Designing a minibinder against a sigma factor 70 region 1.1 domain protein

A lone tryptophan sits among the helices of this site, alongside leucine-rich surfaces and exposed β-strands. The target is an RNA polymerase sigma factor 70 region 1.1 domain-containing protein from a Solirubrobacterales bacterium, possibly just one domain of it. The structures and binding effects described here, however plausible, were computed and not measured.

Target sequence: MQLAGKAIHTLTRVTREKATALIGEALHSGLKKRGEKGDQAWQTITEMPEDDQHAALSSLIDNLEEEGFALYRIDEDDRG

Starting binder, 77 residues: SEKFAILHSREVNGKEKGFLATLESENDGVVVRFENVEIVDDKVRKSDYAKTRPVSSLEDFLDHLRERKREFYKENQ

In silico complex, binder last:
């Protein structure tokens, strides 16, 4: 395989359950780093009951798949 | 490190091309990073294109993906 330019990365498909967990972790991590105004927007999501959070993430994933998006895990490590 | 990634791709002139979206933590919260990619045998090569957008909600995240998809199709007509 001869690809010039930036590093080559491997994509691995993820299950819906894994995707939900990864998106949730990314949102949670971002909220810990946001300032006061940003925290208010994401506090509404993270303060929902766990079942409501799962429903919102599941609905997002449904829309993504319906609109032609595929969900993966990506390895960002070097190949050296 | 392991990251969650979202891919949309299509065949463009005999090559499979697309864009990759990743959620990233920044000092000011969560952003989505868009990169253009070429796909060969389940591997991706990233190009020089990179764009980030702040993400304020799940709906906003989906809207950013929709906008990027529209732009991608316009760029690759």
């Amino acid at each position: 395989m001869q690809l010039a330019g930036k590093a080559i990365h491997t994509l691995t498909r993820v299950t819906r359950e894994k995707a939900t967990a990864l998106i949730g972790e990314a949102l949670h991590s971002g909220l810990k780093k946001r300032g006061e105004k940003g925290d208010q927007a994401w506090q509404t999501i993270t303060e929902m009951p766990e079942d409501d959070q799962h429903a919102a993430l599941s609905s997002l994933i449904d829309n993504l798949e319906e609109e032609g998006f595929a969900l993966y895990r990506i390895d960002e490590d070097d190949r050296g | 490190s392991e990251k969650f990634a979202i891919l949309h791709s299509r065949e463009v002139n005999g090559k499979e091309k697309g864009f990759l979206a990743t959620l990233e933590s920044e000092n000011d919260g969560v952003v989505v990073r868009f990169e253009n990619v070429e796909i060969v045998d389940d591997k991706v090569r990233k190009s020089d294109y990179a764009k980030t957008r702040p993400v304020s909600s799940l709906e906003d995240f989906l809207d950013h993906l929709r906008e990027r998809k529209r732009e991608f199709y316009k760029e690759n007509q």

At the start, the binder's first strand paired with the target strand spanning A70 to E76, and its fourth strand met target H9. Its helix lay against target L60, L64 and F69. Each variant was built on the incumbent, the best design so far, and substitutions always refer to the binder.

1. The first variant combined E2->R/K46->E/S57->A. Binder E2 and K46 had formed salt bridges with target R73 and E76, respectively, while S57 grazed target W42 and I45. With these substitutions in place, predicted binding was weaker than for the incumbent. E46 made hydrogen bonds to target K6, A7 and H9, but both salt bridges disappeared. Reversing the charges probably cost more than the new bonds repaid.

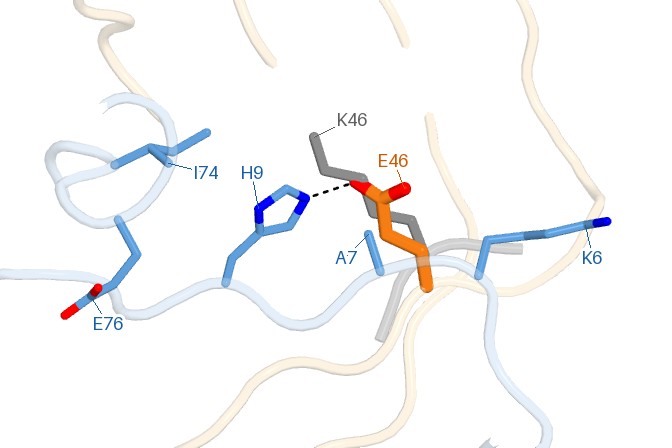
K46->E near target K6, A7, H9 and E76, with the old side chain gray, the new one orange and target residues blue. Only one of the repeated predictions is pictured each time, with dashes for its possible hydrogen bonds; only those that persist from model to model count as bonds in the text.

2. In A5->F/L7->F/L20->V, the original residues had rested on target I74, Y72 and L11, respectively. Introduced together, the substitutions loosened modelled binding. Both phenylalanines kept their predecessors' contacts without finding new partners, V20 lost target L11, and binder K3 lost its backbone bond to target I74. The added bulk may have disturbed the strand pairing.

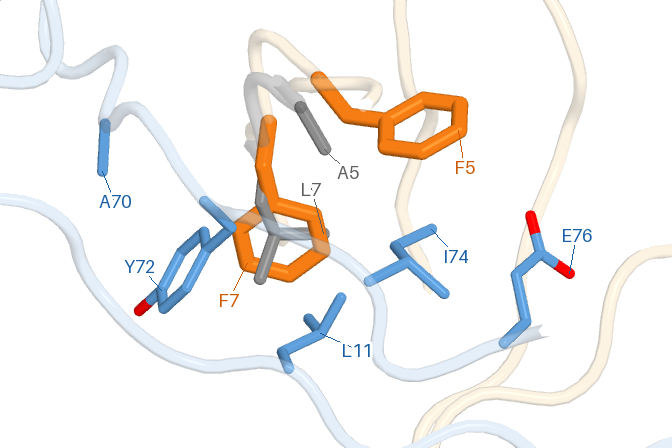
L7->F and A5->F beside target A70, Y72 and I74.

3. Next came I6->D/V44->I/L65->E. Binder I6 had packed against target F69 and L71, V44 against H9 and L11, and L65 against F69. Predicted binding fell sharply, and no reliable bound arrangement emerged. Placing two carboxylates against the nonpolar surface around target F69 is a likelier cause than the conservative change at 44, though none was tested alone.

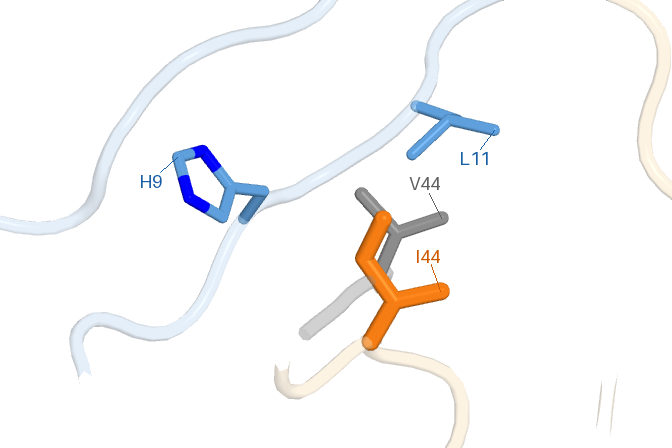
V44->I with target H9 and L11.

4. E26->D/V40->I/L62->I kept each residue's chemical class. Binder E26 had brushed target K33, V40 had touched L3, and L62 had covered L60, N63 and L64. In the model, the variant appeared worse at binding. D26 and I40 had no lasting contacts, and I62 retained only target L60. Isoleucine branches closer to the backbone than leucine, which may have shortened its reach.

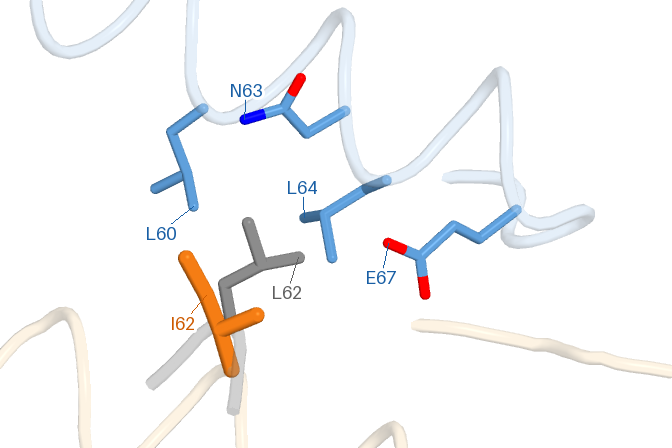
L62->I facing target L60, N63 and L64.

5. L58->P altered a loop residue that had leaned on target A56 and L57. With proline in place, predicted binding was stronger, and this variant became the incumbent. P58 packed against target W42 and I45 instead, while binder I6 gained target L64 and binder L7 gained target L11. Proline restricts the backbone and offers a nonpolar ring, so it plausibly both steadied the loop and suited the tryptophan.

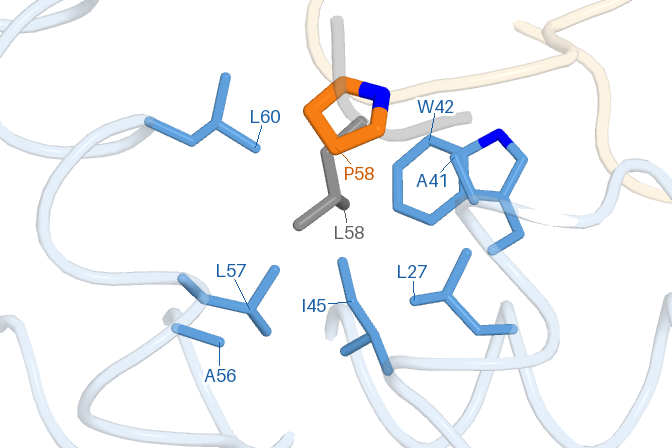
L58->P among target W42, I45, A56 and L57.

6. In L20->S/R45->Q/S47->D, binder L20 had touched target L11, R45 had lain along K6 and I8, and S47 had no regular partner. The combination loosened computed binding. S20 lost its contact, Q45 shifted to target L3 and K6, and D47 stayed unengaged. The salt bridge from binder R33 to target E76 also vanished, so several small losses may have added up.

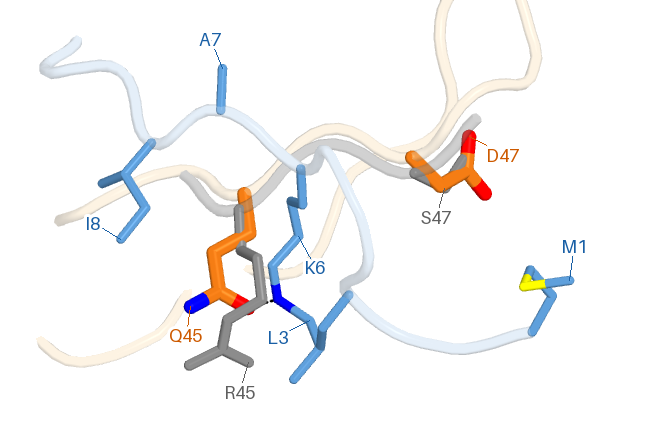
R45->Q and S47->D near target L3, K6 and I8.

7. K43->F replaced a lysine that had packed on target I8. Predicted binding went down. F43 still touched I8, but binder L7 and L23 lost their packing, despite new contacts from binder S25 and D42. The ring apparently added little locally and may have shifted the fit elsewhere.

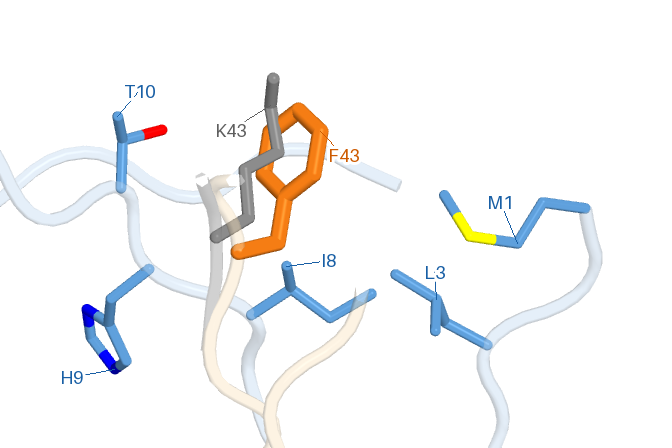
K43->F beside target I8, H9 and T10.

8. L23->D/D28->E/K43->Y changed residues that had met the target at I23 and A26, at R34, and at I8, respectively. In the model, this left the binder far worse at binding, with no dependable placement on the target. An aspartate facing a nonpolar patch is one suspect, and position 43 again carried an aromatic ring, but their shares cannot be separated.

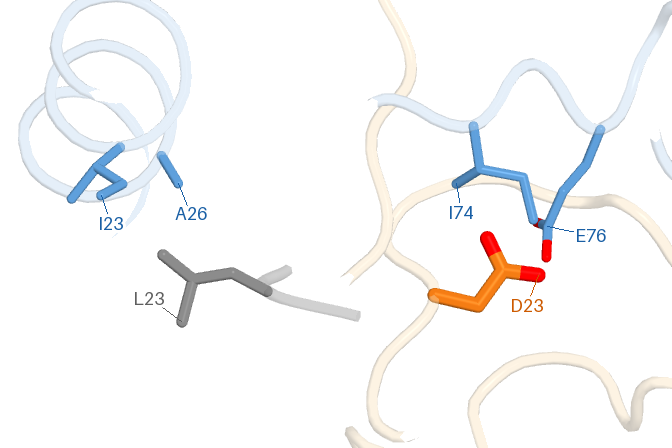
L23->D near target I23 and A26, with the variant superimposed on the earlier design's pose.

9. R33->Y replaced an arginine that had formed a salt bridge with target E76. With tyrosine in place, predicted binding was weaker. Y33 found no stable partner, and binder L7 and L20 both lost target L11. Removing a positive charge beside the target's acidic tail probably contributed.

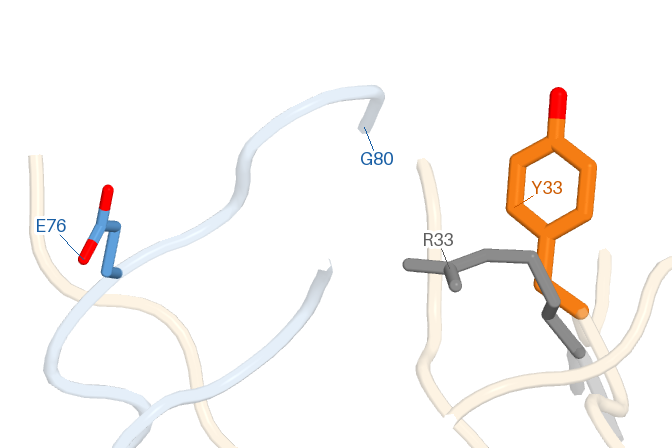
R33->Y near target E76 and G80.

10. In F4->A/V30->I/L62->Y, binder F4 had occupied a pocket lined by target A19, L22, I23, L64 and L71. V30 had touched target L27, and L62 had touched L60, N63 and L64. Together, the substitutions loosened modelled binding. A4 reached only target L22, whereas I30 spread to G30, L31 and W42, and Y62 traded L60 for a hydrogen bond to E67. The vacated pocket was a possible cost, but no substitution was isolated.

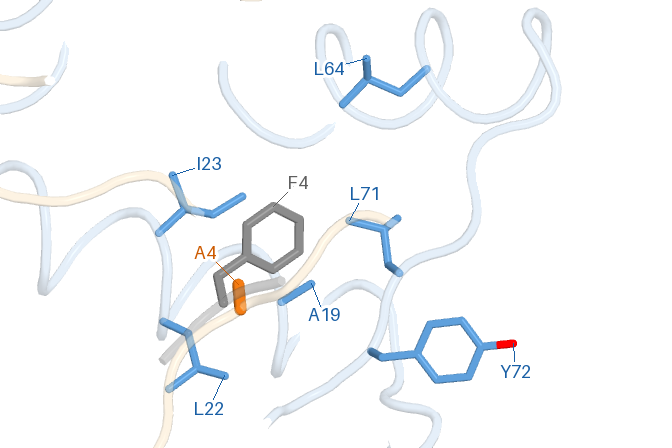
F4->A in the pocket of target A19, L22, I23, L64 and L71.

11. F4->A/D28->G/L65->M changed the same pocket residue, along with D28, hydrogen-bonded to target R34, and L65, packed on target F69. Predicted binding went up, and all three were carried forward. A4 again reached only target L22, so shrinking it could not alone explain the previous result. M65 spanned target L64 and F69, G28 skimmed the target, and binder I6 and V30 gained target L71 and W42. A flexible methionine and a freer loop may have let the binder settle more closely.

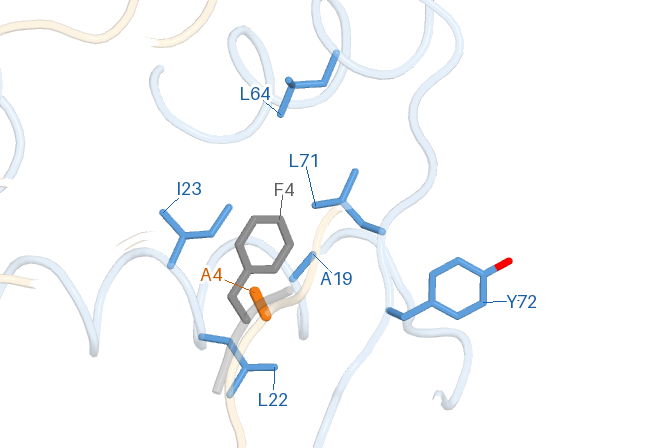
F4->A with target A19, L22, I23 and L71.

12. In A4->V/H8->A/G29->E, binder A4 had touched target L22, H8 had packed on F69 and bonded to the G68 backbone, and G29 had grazed D39. In the model, the variant appeared better at binding and became the incumbent. V4 reached target A19, L22, I23 and L71, A8 kept F69, and E29 made only glancing contacts. Binder G28 gained backbone bonds to target G30 and D39. Valine, which favors strands, plausibly helped by refilling the pocket, though the credit cannot be divided.

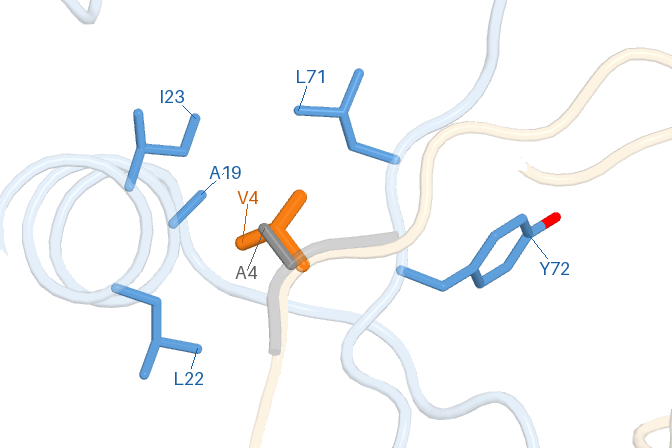
A4->V among target A19, L22, I23 and L71.

13. Next was E2->Q/S57->R/F61->M. Binder E2 had by then formed salt bridges with target K18 and R73, S57 had skimmed A41 and W42, and F61 had packed on W42, L60 and L64. With these changes, predicted binding was far weaker. Q2 bonded to target D75 but made no salt bridges, R57 touched A41, and M61 kept only L60. Losing both charge pairing and aromatic packing probably explains the drop.

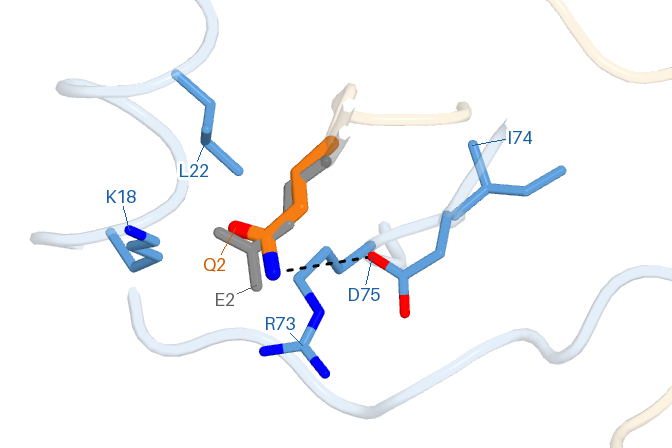
E2->Q near target K18, R73 and D75.

14. E2->N/I6->Y/K46->I again changed the glutamate between target K18 and R73. Binder I6 had packed on target L64, F69 and L71, while K46 had bonded to A7, touched H9 and paired with E76. The substitutions greatly loosened computed binding. N2 only brushed target L22, Y6 lost F69, and I46 kept only H9. Binder S1 also lost its backbone bond to target E76, suggesting that the strand end had frayed as the salt bridges went.

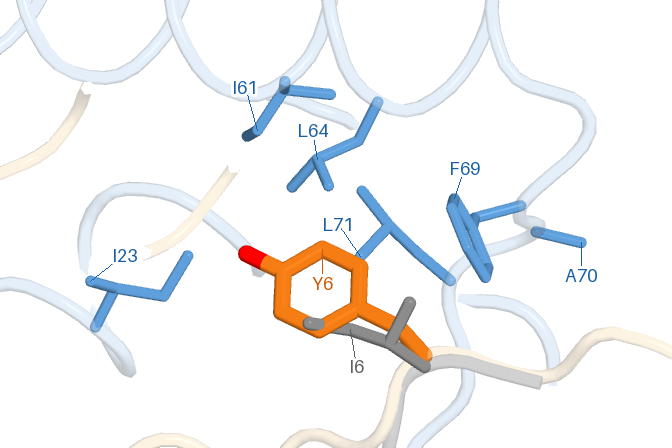
I6->Y facing target L64, F69 and L71.

15. K3->P replaced a residue that had bonded backbone to backbone with target I74 and formed a salt bridge with E76. Predicted binding dropped steeply. P3 made neither interaction, and binder S1, E2 and V4 each lost contacts. Proline has no amide hydrogen to donate and fits poorly within a paired strand, which likely spread the damage to its neighbors.

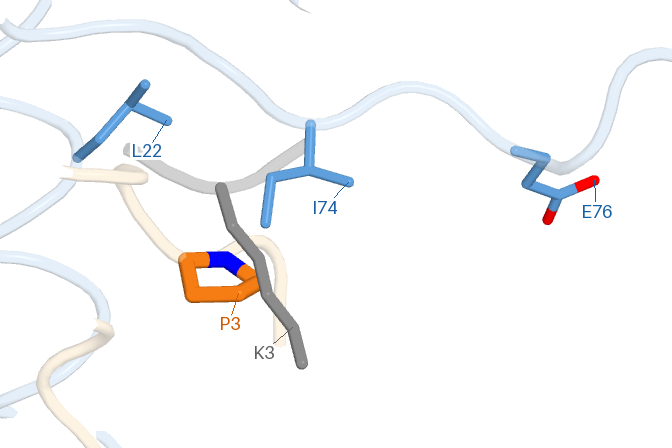
K3->P beside target I74 and E76.

16. E2->W changed only the glutamate that had paired with target K18 and R73 and packed on L22. In the model, it left the binder worse at binding. W2 packed against all of them, but the salt bridges and binder S1's backbone bond were gone. As with arginine, glutamine and asparagine here, the missing negative charge offers a consistent explanation.

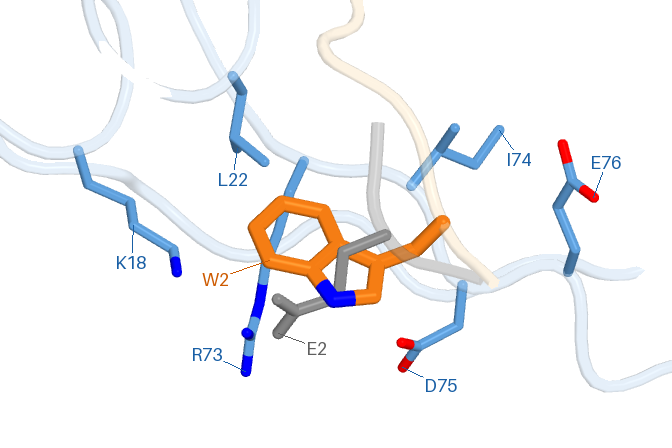
E2->W near target K18, L22 and R73.

17. S56->A altered a loop serine that had only grazed target D39, A41 and W42. With alanine in place, predicted binding was about the same, and the incumbent stayed. A56 made the same faint contacts, so the hydroxyl seemed to contribute little.

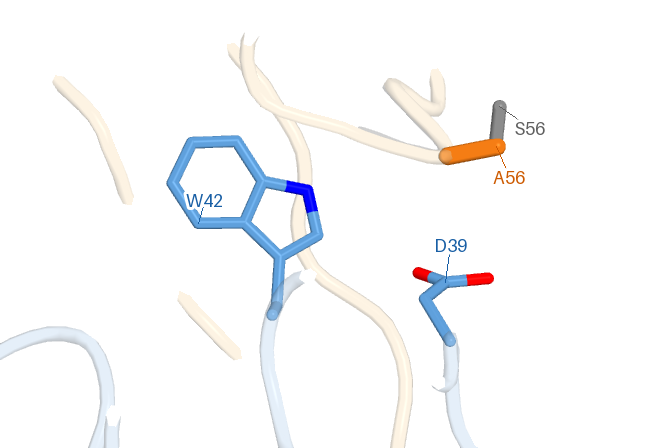
S56->A near target D39 and W42.

18. In L20->N/S57->N/M65->V, binder L20 had brushed target I74, S57 had skimmed A41 and W42, and M65 had spanned L64 and F69. The combination loosened modelled binding. N20 lost contact, N57 behaved like the serine, and V65 kept only target F69. Valine was probably too short to bridge the patch, although the other substitutions may have contributed.

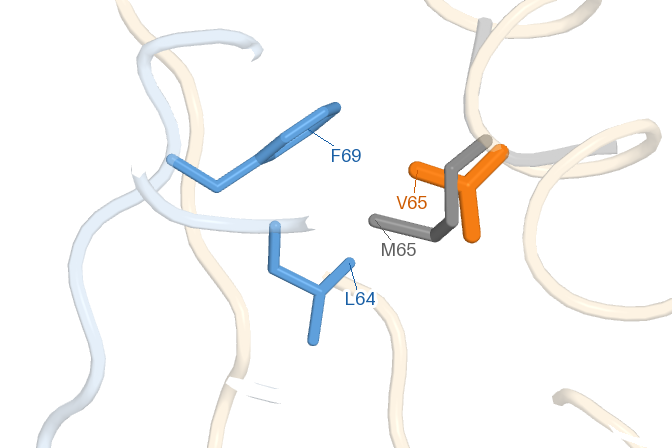
M65->V facing target L64 and F69.

19. S25->A replaced a serine that had packed on target G30 and hydrogen-bonded to the backbone of A26, L27 and G30. Predicted binding stayed put, and the incumbent was kept. A25 retained the packing without the hydrogen bonds, which perhaps had gained little over bonding to water.

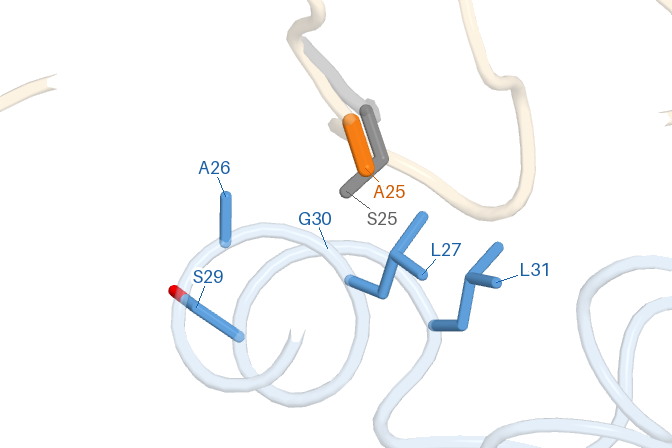
S25->A beside target A26, L27 and G30.

The best design was variant 12, which differed from the start by F4->V/H8->A/D28->G/G29->E/L58->P/L65->M. It was predicted to bind far better than the starting design, with a confidently modelled interface.

Final binder: SEKVAILASREVNGKEKGFLATLESENGEVVVRFENVEIVDDKVRKSDYAKTRPVSSPEDFLDHMRERKREFYKENQ

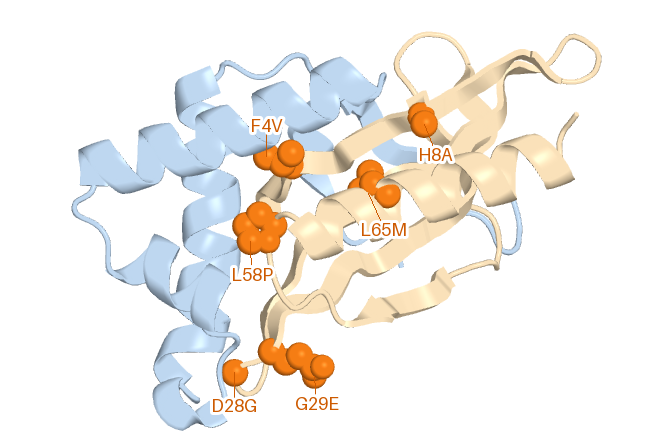
The whole final complex, with the target pale blue, the binder pale orange and side chains that differ from the start as orange spheres.

The predictions favor a binder whose first strand pairs without interruption along target A70 to E76, with its fourth strand bonded along target A7 to L11. They favor glutamate at binder position 2, between target K18 and R73, and positive residues near target E76, as at positions 3 and 46.

On the nonpolar surfaces, they favor valine at 4 for the pocket of target A19, L22, I23 and L71, and isoleucine at 6 and methionine at 65 over target L64 and F69. Phenylalanine at 61 and leucine at 62 cover target L60 and L64. Around target W42, they favor proline at 58 and a nonpolar residue at 30, with glycine at 28 bonding through its backbone nearby. Apart from that proline, these nonpolar preferences rest on variants with several substitutions and are less certain.

The predictions argue against proline within the paired strand, removing the charge at 2 or 33, an aromatic ring at 43, and probably acids facing the nonpolar patches. The serine hydroxyls at 25 and 56 appeared dispensable.